A lone tryptophan marks this site, lying in a helix just after a leucine-rich stretch and just before a lysine and an arginine. It belongs to our target, a carboxymuconolactone decarboxylase family protein from Pseudomonadota, and our binder is an antibody Fv.

Target sequence: MDKSDLVSSSPTLDDVRSVSSVLELYTTSPLLGGLWKRPQLSPRDRSRVTVCALVATGQVAQITHRLNRAMDNGLTKVQVSEAMTQLAFYAGWPKVFSALPTVKDVLEKRAS

Starting Fv: VH: EVKLEESGGGLVQPGGSMKLSCVASGFTDNEAIQNWVRQSPEKGLEWVAEISYGWGIIGTHYAESVKGRFTISRDDSKSSVYLQMNNLRPEDTGIYYCTRELESRKYYWGQGTLVTVSA VL: DIVLTQSPASLAVSLGQRATISCRASESVDYYGTNYFNWFQQKPGQPPKLLIYSASYLQSGVPARFSGSGSGTDFSLNIHPMEEDDIAMYFCQQDKSSTKTFGGGTKLEIK

Structure prediction before any mutation:
Amino acid sequence: MDKSDLVSSSPTLDDVRSVSSVLELYTTSPLLGGLWKRPQLSPRDRSRVTVCALVATGQVAQITHRLNRAMDNGLTKVQVSEAMTQLAFYAGWPKVFSALPTVKDVLEKRAS
Amino acid sequence: EVKLEESGGGLVQPGGSMKLSCVASGFTDNEAIQNWVRQSPEKGLEWVAEISYGWGIIGTHYAESVKGRFTISRDDSKSSVYLQMNNLRPEDTGIYYCTRELESRKYYWGQGTLVTVSA
Amino acid sequence: DIVLTQSPASLAVSLGQRATISCRASESVDYYGTNYFNWFQQKPGQPPKLLIYSASYLQSGVPARFSGSGSGTDFSLNIHPMEEDDIAMYFCQQDKSSTKTFGGGTKLEIK
């Protein structure tokens, strides 16, 4: 797989607008960016859902950023470990094992 | 520690141009909503412009009073946000703050840089 | 633009008493059960500081004597008991729309 193919997959605002002006509005709107401001889930819990979704869908490349943010938001090393264990039973061992090297790297760099 | 530092303010005559800079340090992520907000005795706090980055997309929005004259931009390699201000008017005078909103409900404000537009 | 009308413009309150600041939005700032509405405090020579987010939630490090209430279009900031450290300008702000706006501010003083 060519690295340029992976990097070039992101749309521009013009791309979004050419398909749907309503989608462009929500892509740049503070309301869409405001999901994380909503108090019904804590930043920690929103981060946990996000990381778990990335692991379950196999989006390993996104995990480093999102897991670091989750831990900045208060997700603990023990809670990350428990989440991986939980996911193995419901999302499948292959998805979790694919994510483990990345999860391990994040946890090791934050341990002291 | 996280920090926002504005620079580039000063005195300028009406019709002139000026570029403000905001350097961000200590942040672990470039996905954010970043703003310029200005403050004057006559108008109080006034939001000026937003630049947001998320889902691989950059969005910008401007206050009606500055549309067509001001341009917000970002340079991730320098961890910086800029405000290019053209055709400046006396009512643009004020302290310009750079702000950063994180998805964790944290709001960061710089110390501000003074822009004075007078003859 | 959503216009925020803040009142009063100036308020003097005795130490230990209750200060109440009001802010009214020209249209609802609610979005799916969350009010995108904030209160900021600004002391002389300093940038504004967030006190209350989502109408009623205290930012980390803000004393419990601060409280926010309201929904939709009508909001209040309460300070009880009033202390000398609370002398400042207070601003409401909405961030529901892409064109964010602030209230005109309230100068809070000791009577």
């Amino acid at each position: 797989m060519d690295k340029s193919d992976l990097v070039s997959s992101s749309p521009t605002l013009d791309d979004v607008r050419s398909v749907s002006s309503v989608l462009e509005l929500y892509t740049t709107s503070p309301l869409l960016g405001g999901l994380w401001k909503r108090p019904q889930l804590s930043p920690r819990d929103r981060s946990r859902v996000t990381v778990c979704a990335l692991v379950a869908t196999g989006q390993v490349a996104q995990i480093t950023h999102r897991l670091n943010r989750a831990m900045d938001n208060g997700l603990t090393k023990v809670q990350v470990s428990e989440a991986m264990t939980q996911l193995a039973f419901y999302a499948g061992w292959p998805k979790v094992f694919s994510a483990l090297p990345t999860v391990k790297d994040v946890l090791e760099k934050r341990a002291s | 520690e996280v920090k926002l530092e504005e620079s580039g303010g000063g005195l300028v005559q009406p019709g002139g141009s000026m570029k403000l800079s905001c350097v961000a340090s200590g942040f672990t992520d470039n996905e954010a909503i970043q703003n310029w907000v200005r403050q004057s005795p006559e108008k109080g706090l006034e939001w000026v412009a937003e630049i947001s980055y998320g889902w691989g997309i950059i969005g910008t929005h401007y206050a009606e009073s500055v549309k067509g004259r001001f341009t917000i931009s970002r340079d991730d390699s320098k961890s910086s946000v800029y405000l290019q201000m053209n055709n400046l008017r006396p009512e643009d005078t004020g302290i310009y703050y750079c702000t950063r909103e994180l998805e964790s409900r944290k709001y960061y404000w710089g110390q501000g840089t003074l822009v004075t537009v007078s003859a | 633009d959503i216009v925020l009308t803040q009142s009063p413009a100036s308020l003097a309150v005795s130490l230990g008493q209750r200060a109440t600041i009001s802010c009214r939005a020209s249209e609802s700032v609610d979005y799916y059960g969350t009010n995108y509405f904030n209160w900021f405090q600004q002391k002389p020579g300093q940038p504004p500081k967030l006190l209350i987010y989502s109408a009623s939630y205290l930012q980390s490090g803000v004393p419990a004597r601060f409280s926010g209430s309201g929904s939709g279009t009508d909001f209040s900031l309460n300070i009880h008991p009033m202390e000398e450290d609370d002398i400042a300008m207070y601003f409401c702000q909405q961030d529901k729309s892409s064109t964010k706006t602030f209230g005109g501010g309230t100068k809070l003083e000791i009577k």

Nothing here is measured in a laboratory: every structure and every outcome is a computed prediction. Heavy- and light-chain residues carry the prefixes H: and L:, target residues have none, and numbering is sequential along each chain. Each variant is compared with the parent sequence, the best design so far. At the outset, the Fv cannot be placed reliably on the target.

Problem. What happens if we substitute D to Y at position L:95, in the third light-chain loop?

Solution. Predicted binding is reduced, and the parent sequence stays. An aromatic ring replaces a small acid, but neither design has a reliable pose, so contacts cannot tell us why.

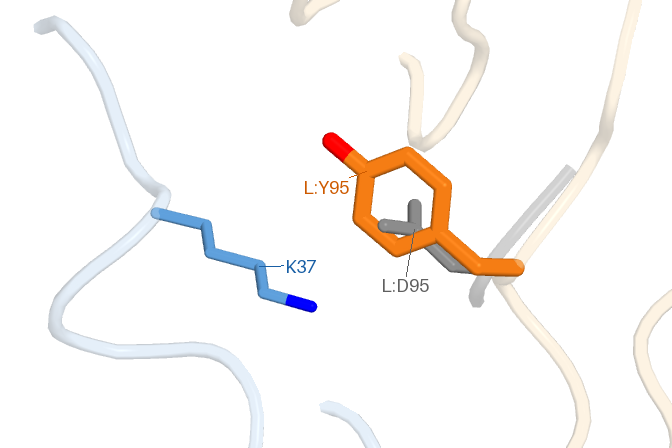
D to Y at L:95 with target K37, the old side chain in gray, the new in orange and the target in blue. Dashes in these pictures mark polar contacts in a single prediction; only those that persist from model to model count as bonds in the text.

Problem. What about G to L at position H:59, in the second heavy-chain loop?

Solution. The modelled interface improves, and this variant becomes the parent sequence. A credible pose appears, with H:L59 resting against L13. Glycine has no side chain to offer, so the leucine plausibly supplies a hydrophobic anchor.

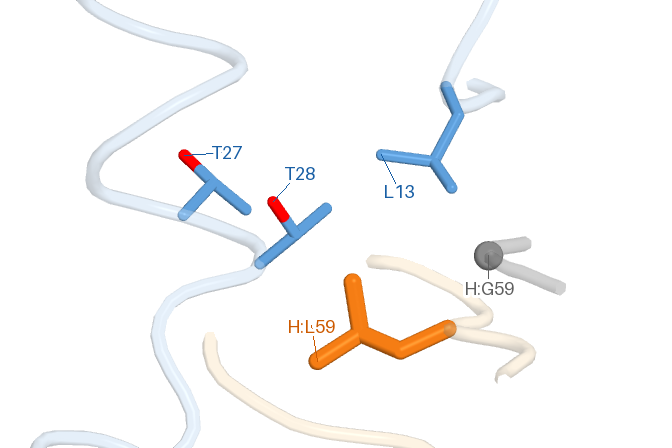
G to L at H:59 with target L13, T27 and T28.

Problem. In the same loop, how do G to D at position H:56 and I to K at position H:57 fare together?

Solution. The variant is expected to be a weaker binder and is set aside. In the parent sequence, H:G56 grazes S10, P11 and Q62, while H:I57 lies against P11, T12, L13 and V16. With the substitutions, the pose becomes uncertain. Charges may suit this largely nonpolar patch poorly, though we cannot blame either one separately.

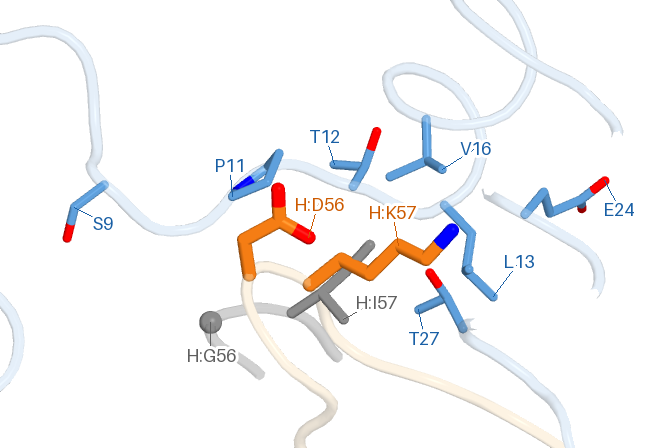
G to D at H:56 and I to K at H:57, laid onto the earlier pose, with target residues including P11, T12, L13 and V16.

Problem. What does Y to L at position L:36 do in the first light-chain loop?

Solution. The modelled interface deteriorates sharply, so we keep the tyrosine. It sits against G34 and K37 and hydrogen-bonds to R38 and the G34 backbone. Leucine has no hydroxyl, and the variant has no dependable pose. This parent sequence may rely on those bonds to stay in place.

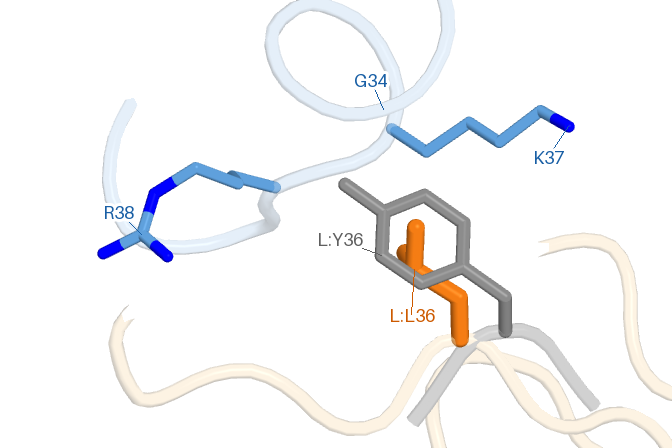
Y to L at L:36 with target G34, K37 and R38.

Problem. Now take E to D at position H:31, A to H at position H:32 and G to E at position H:54. What follows?

Solution. Predicted binding is greatly improved, and all three are carried forward. H:E31 hydrogen-bonds to H65, whereas the shorter H:D31 stays against H65 and forms a salt bridge with K3. H:A32 and H:G54 have no lasting contacts, but H:H32 hydrogen-bonds to R69 and D72, and H:E54 bonds to H65 and pairs with R66.

Nearby, H:W55 settles on T27, and the backbones of H:Y53 and H:G56 bond to H65 and Q62 respectively, although H:E101 loses its salt bridge to K37. Acids and hydrogen-bonding groups seem well matched to this basic face, but the credit belongs to the set.

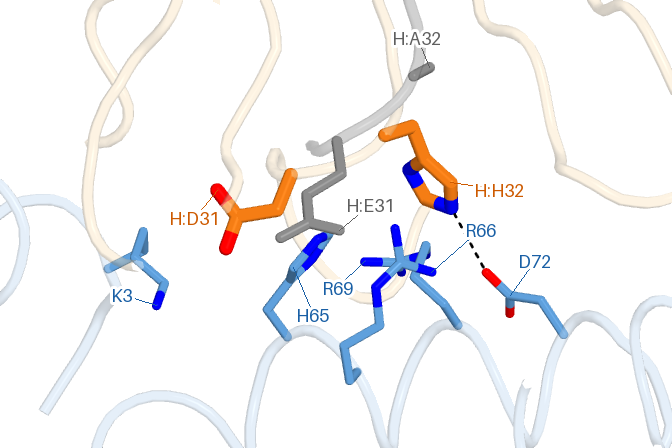
E to D at H:31 and A to H at H:32 with target K3, H65, R66, R69 and D72.

Problem. What is the effect of Y to F at position L:31, in the first light-chain loop?

Solution. Predicted binding is essentially unchanged, and the parent sequence stands. Either ring leans on L31, and the backbone bond to R38 survives. The hydroxyl appears to contribute little.

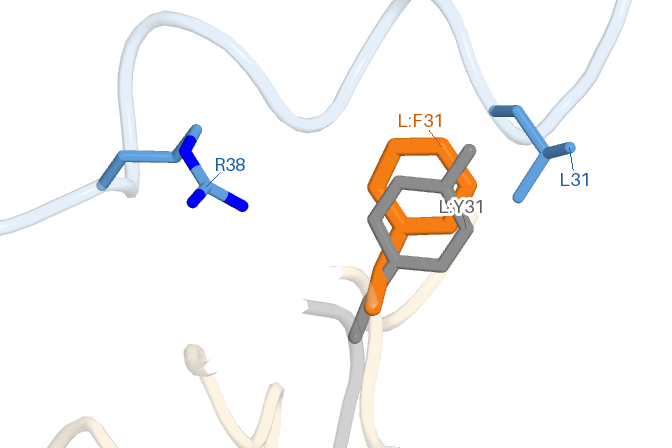
Y to F at L:31 with target L31 and R38.

Problem. And Y to V at position L:57, in the second light-chain loop?

Solution. The modelled interface holds about level, so the substitution is not adopted. Tyrosine lies against P39, while the smaller valine makes no persistent contact. That suggests the ring's contact with the proline is dispensable.

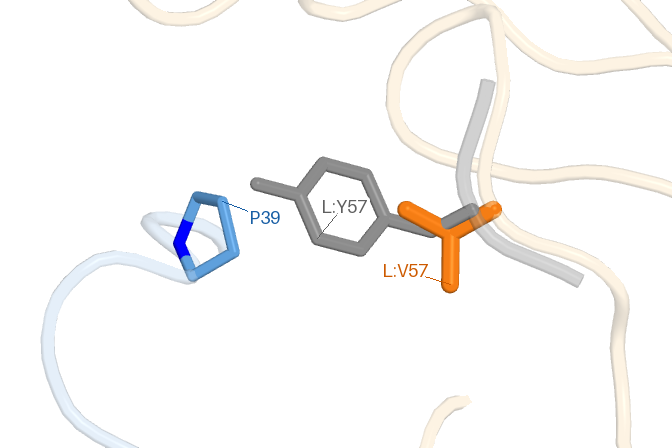
Y to V at L:57 with target P39.

Problem. Suppose we combine Y to H at position L:32 with Y to L at position L:36. What do you expect?

Solution. Predicted binding is reduced, and neither is kept. L:H32 touches R38 but lacks the backbone bond that L:Y32 makes to it. L:L36 retains only the contact with K37, and L:Y31 and L:T34 also lose their bonds to R38. This broad loosening around the arginine may be the cost, though we cannot divide it between the substitutions.

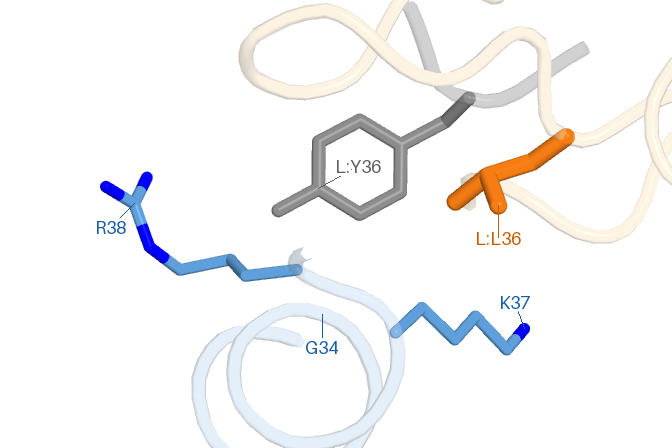
Y to L at L:36 with target G34, K37 and R38.

Problem. How does the heavy chain respond to T to N at position H:28 together with I to T at position H:58?

Solution. We get what is expected to be a weaker binder, and the parent sequence remains. H:T28 hydrogen-bonds to R110; H:N28 still touches R110 but bonds to D72 instead, and H:D29 comes close to that same acid. Position H:58 only brushes the target with either side chain. Repulsion between the acids could contribute, but neither substitution is tested alone.

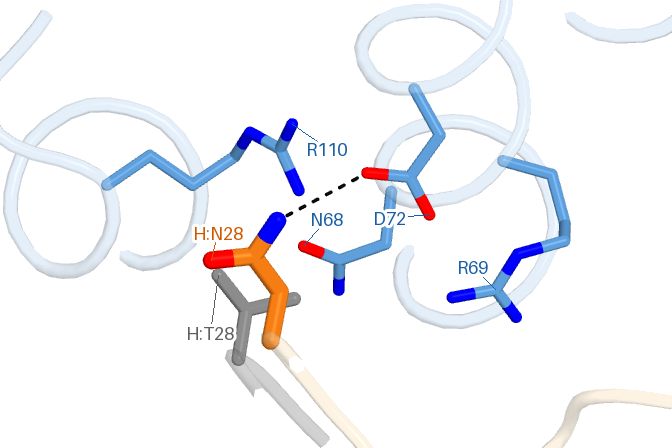
T to N at H:28 with target N68, R69, D72 and R110.

Problem. What happens when Y to F at position L:31 accompanies Y to L at position L:36?

Solution. The modelled interface improves, and the pair enters the parent sequence. L:F31 gives up the backbone bond to R38 but now lies across L31, G34 and R38. L:L36 keeps K37 while losing the tyrosine's hydrogen bonds. Elsewhere, H:E54 gains contact with L32, and L:T34 loses its bonds to R38 and Q40.

Recall that the phenylalanine alone is neutral, while the leucine fares badly alone in an earlier background and also loses alongside L:H32. Perhaps the smaller leucine frees space by G34 that phenylalanine fills well, making up for the lost bonds. The benefit seems to depend on the combination.

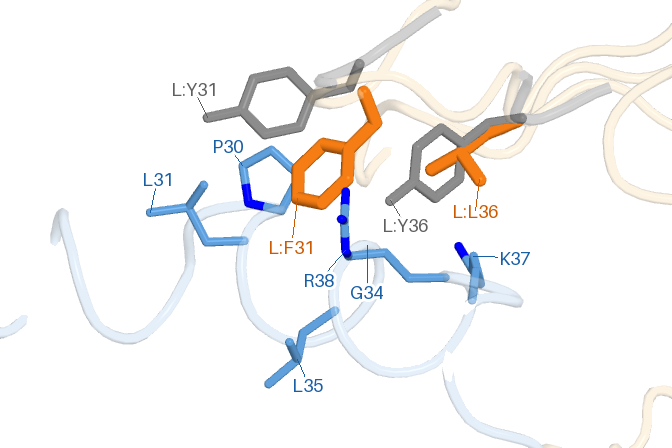
Y to F at L:31 and Y to L at L:36 with target residues including L31, G34, K37 and R38.

Problem. What, then, of F to I at position L:31?

Solution. Predicted binding is reduced, so phenylalanine stays. Isoleucine leaves L31, G34 and R38 and merely skims P39, and several heavy-chain contacts lapse too. Both tyrosine and phenylalanine reach L31, which suggests that this spot needs a broad ring and that hydrophobicity alone is insufficient.

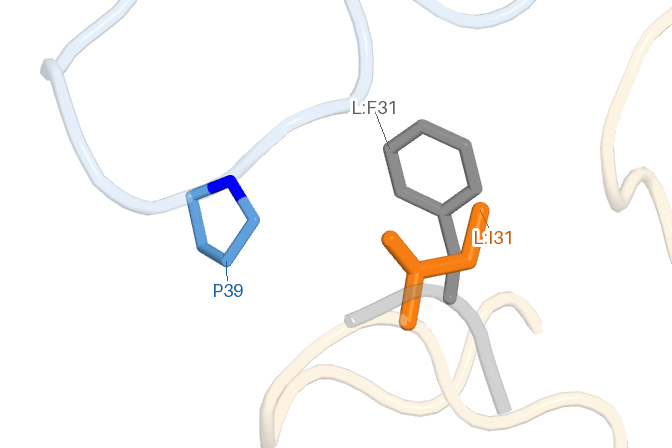
F to I at L:31 with target P39, the old binder laid onto the new pose.

Problem. What does one methyl group do, with G to A at position H:56?

Solution. The modelled interface deteriorates greatly, and glycine is retained. Its backbone bond to Q62 disappears, leaving alanine in only faint contact with S10, P11 and Q62. H:T28 also releases R110, and H:L102 leaves D72. The loop may need glycine's flexibility or small size, which would also fit the earlier loss with aspartate here.

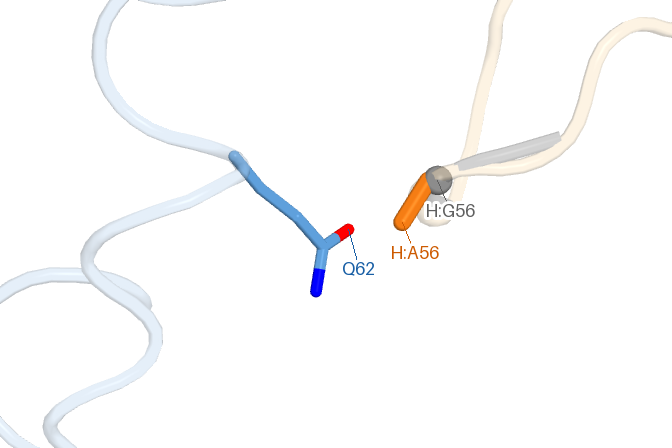
G to A at H:56 with target Q62.

Problem. Consider D to N at position H:29, Y to W at position H:53 and D to S at position L:95. Which way does it go?

Solution. This is expected to be a much weaker binder, and none is carried forward. H:N29 trades a salt bridge with R69 for a hydrogen bond to D72. L:S95 hydrogen-bonds to K37 but cannot reproduce the aspartate's salt bridge. H:W53 stays on H65 yet loses K3, while H:D31 loses K3 and H:H32 loses R69. H:E54 gains a salt bridge with R69, apparently too little compensation. Removing acids from a basic site is a plausible cause, but the bulkier ring may share the blame.

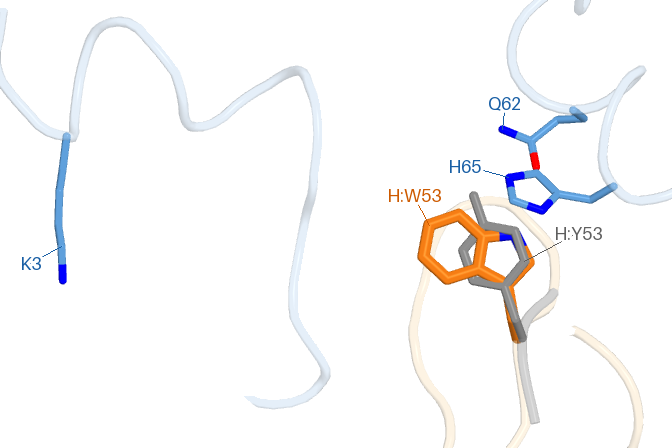
Y to W at H:53 with target K3, Q62 and H65.

Problem. How about D to E at position H:31, Y to G at position H:53 and S to T at position H:104?

Solution. Predicted binding is heavily reduced, leaving the parent sequence in place. H:E31 pairs with R69, abandoning K3 and H65. H:G53 has no ring to lay against those residues, and H:T104 touches N73 without serine's backbone bond. H:H32 also loses its bonds to R69 and D72. The polar network seems to rearrange unfavorably, though no single substitution can be held responsible.

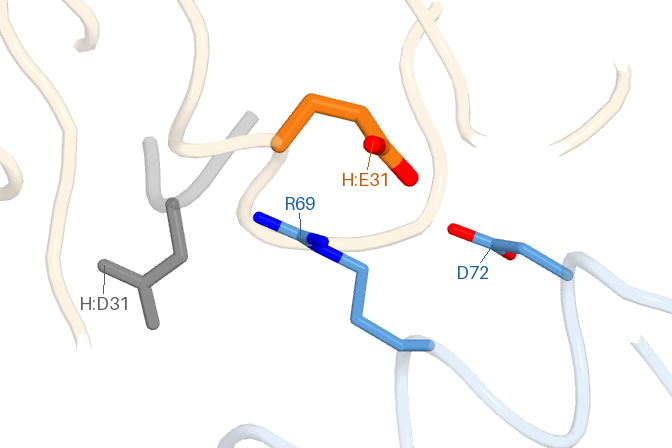
D to E at H:31 with target R69 and D72, the old binder laid onto the new pose.

Problem. What comes of L to Y at position H:59?

Solution. The modelled interface deteriorates, and leucine stays. Tyrosine keeps L13 and adds T27 and T28, but H:D31 loses K3 and H65, and H:Y53 loses K3. The larger ring may shift the heavy chain, gaining locally at a cost elsewhere.

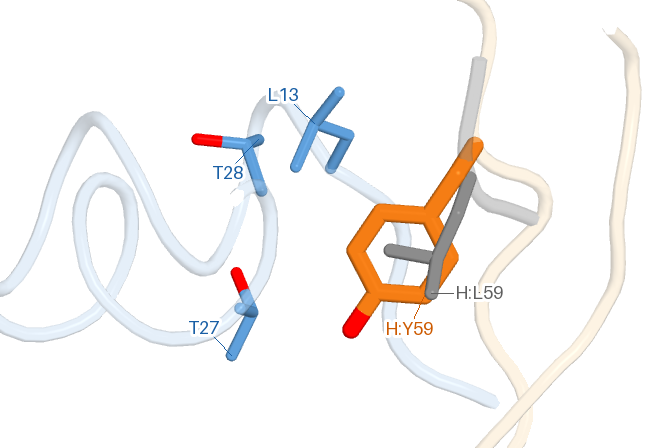
L to Y at H:59 with target L13, T27 and T28.

The best design overall is therefore the one that adds L:F31 and L:L36 to H:D31, H:H32, H:E54 and H:L59. It has a confidently modelled interface and is expected to be a much stronger binder than the start.

Final Fv: VH: EVKLEESGGGLVQPGGSMKLSCVASGFTDNDHIQNWVRQSPEKGLEWVAEISYEWGIILTHYAESVKGRFTISRDDSKSSVYLQMNNLRPEDTGIYYCTRELESRKYYWGQGTLVTVSA VL: DIVLTQSPASLAVSLGQRATISCRASESVDFYGTNLFNWFQQKPGQPPKLLIYSASYLQSGVPARFSGSGSGTDFSLNIHPMEEDDIAMYFCQQDKSSTKTFGGGTKLEIK

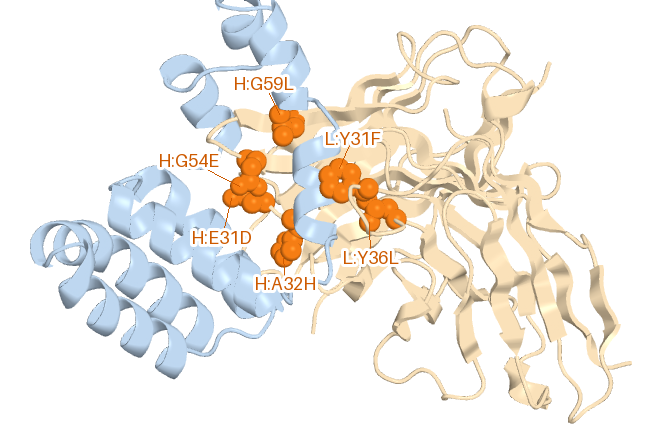
The whole final complex, with the target in pale blue, the binder in pale orange and side chains that differ from the start as orange spheres.

What does this target want? The predictions favor acids facing its basic residues: H:D31 at K3, H:D29 at R69, H:E54 and H:E103 at R66, and L:D95 at K37. They favor H:H32 bridging R69 and D72, with H:Y53 against K3 and H65, although these residues are supported by grouped substitutions or contacts alone.

On the nonpolar surfaces, they favor a medium-sized leucine at H:59 against L13, and an aromatic ring at L:31 across L31, G34 and R38, with phenylalanine there partnered by leucine at L:36. Position H:56 is best left as glycine, while L:57 tolerates a smaller side chain.

The predictions discourage adding charges together at H:56 and H:57, extra bulk at H:59, isoleucine at L:31, combinations that strip away the acids or replace H:Y53, and leucine at L:36 without its phenylalanine partner.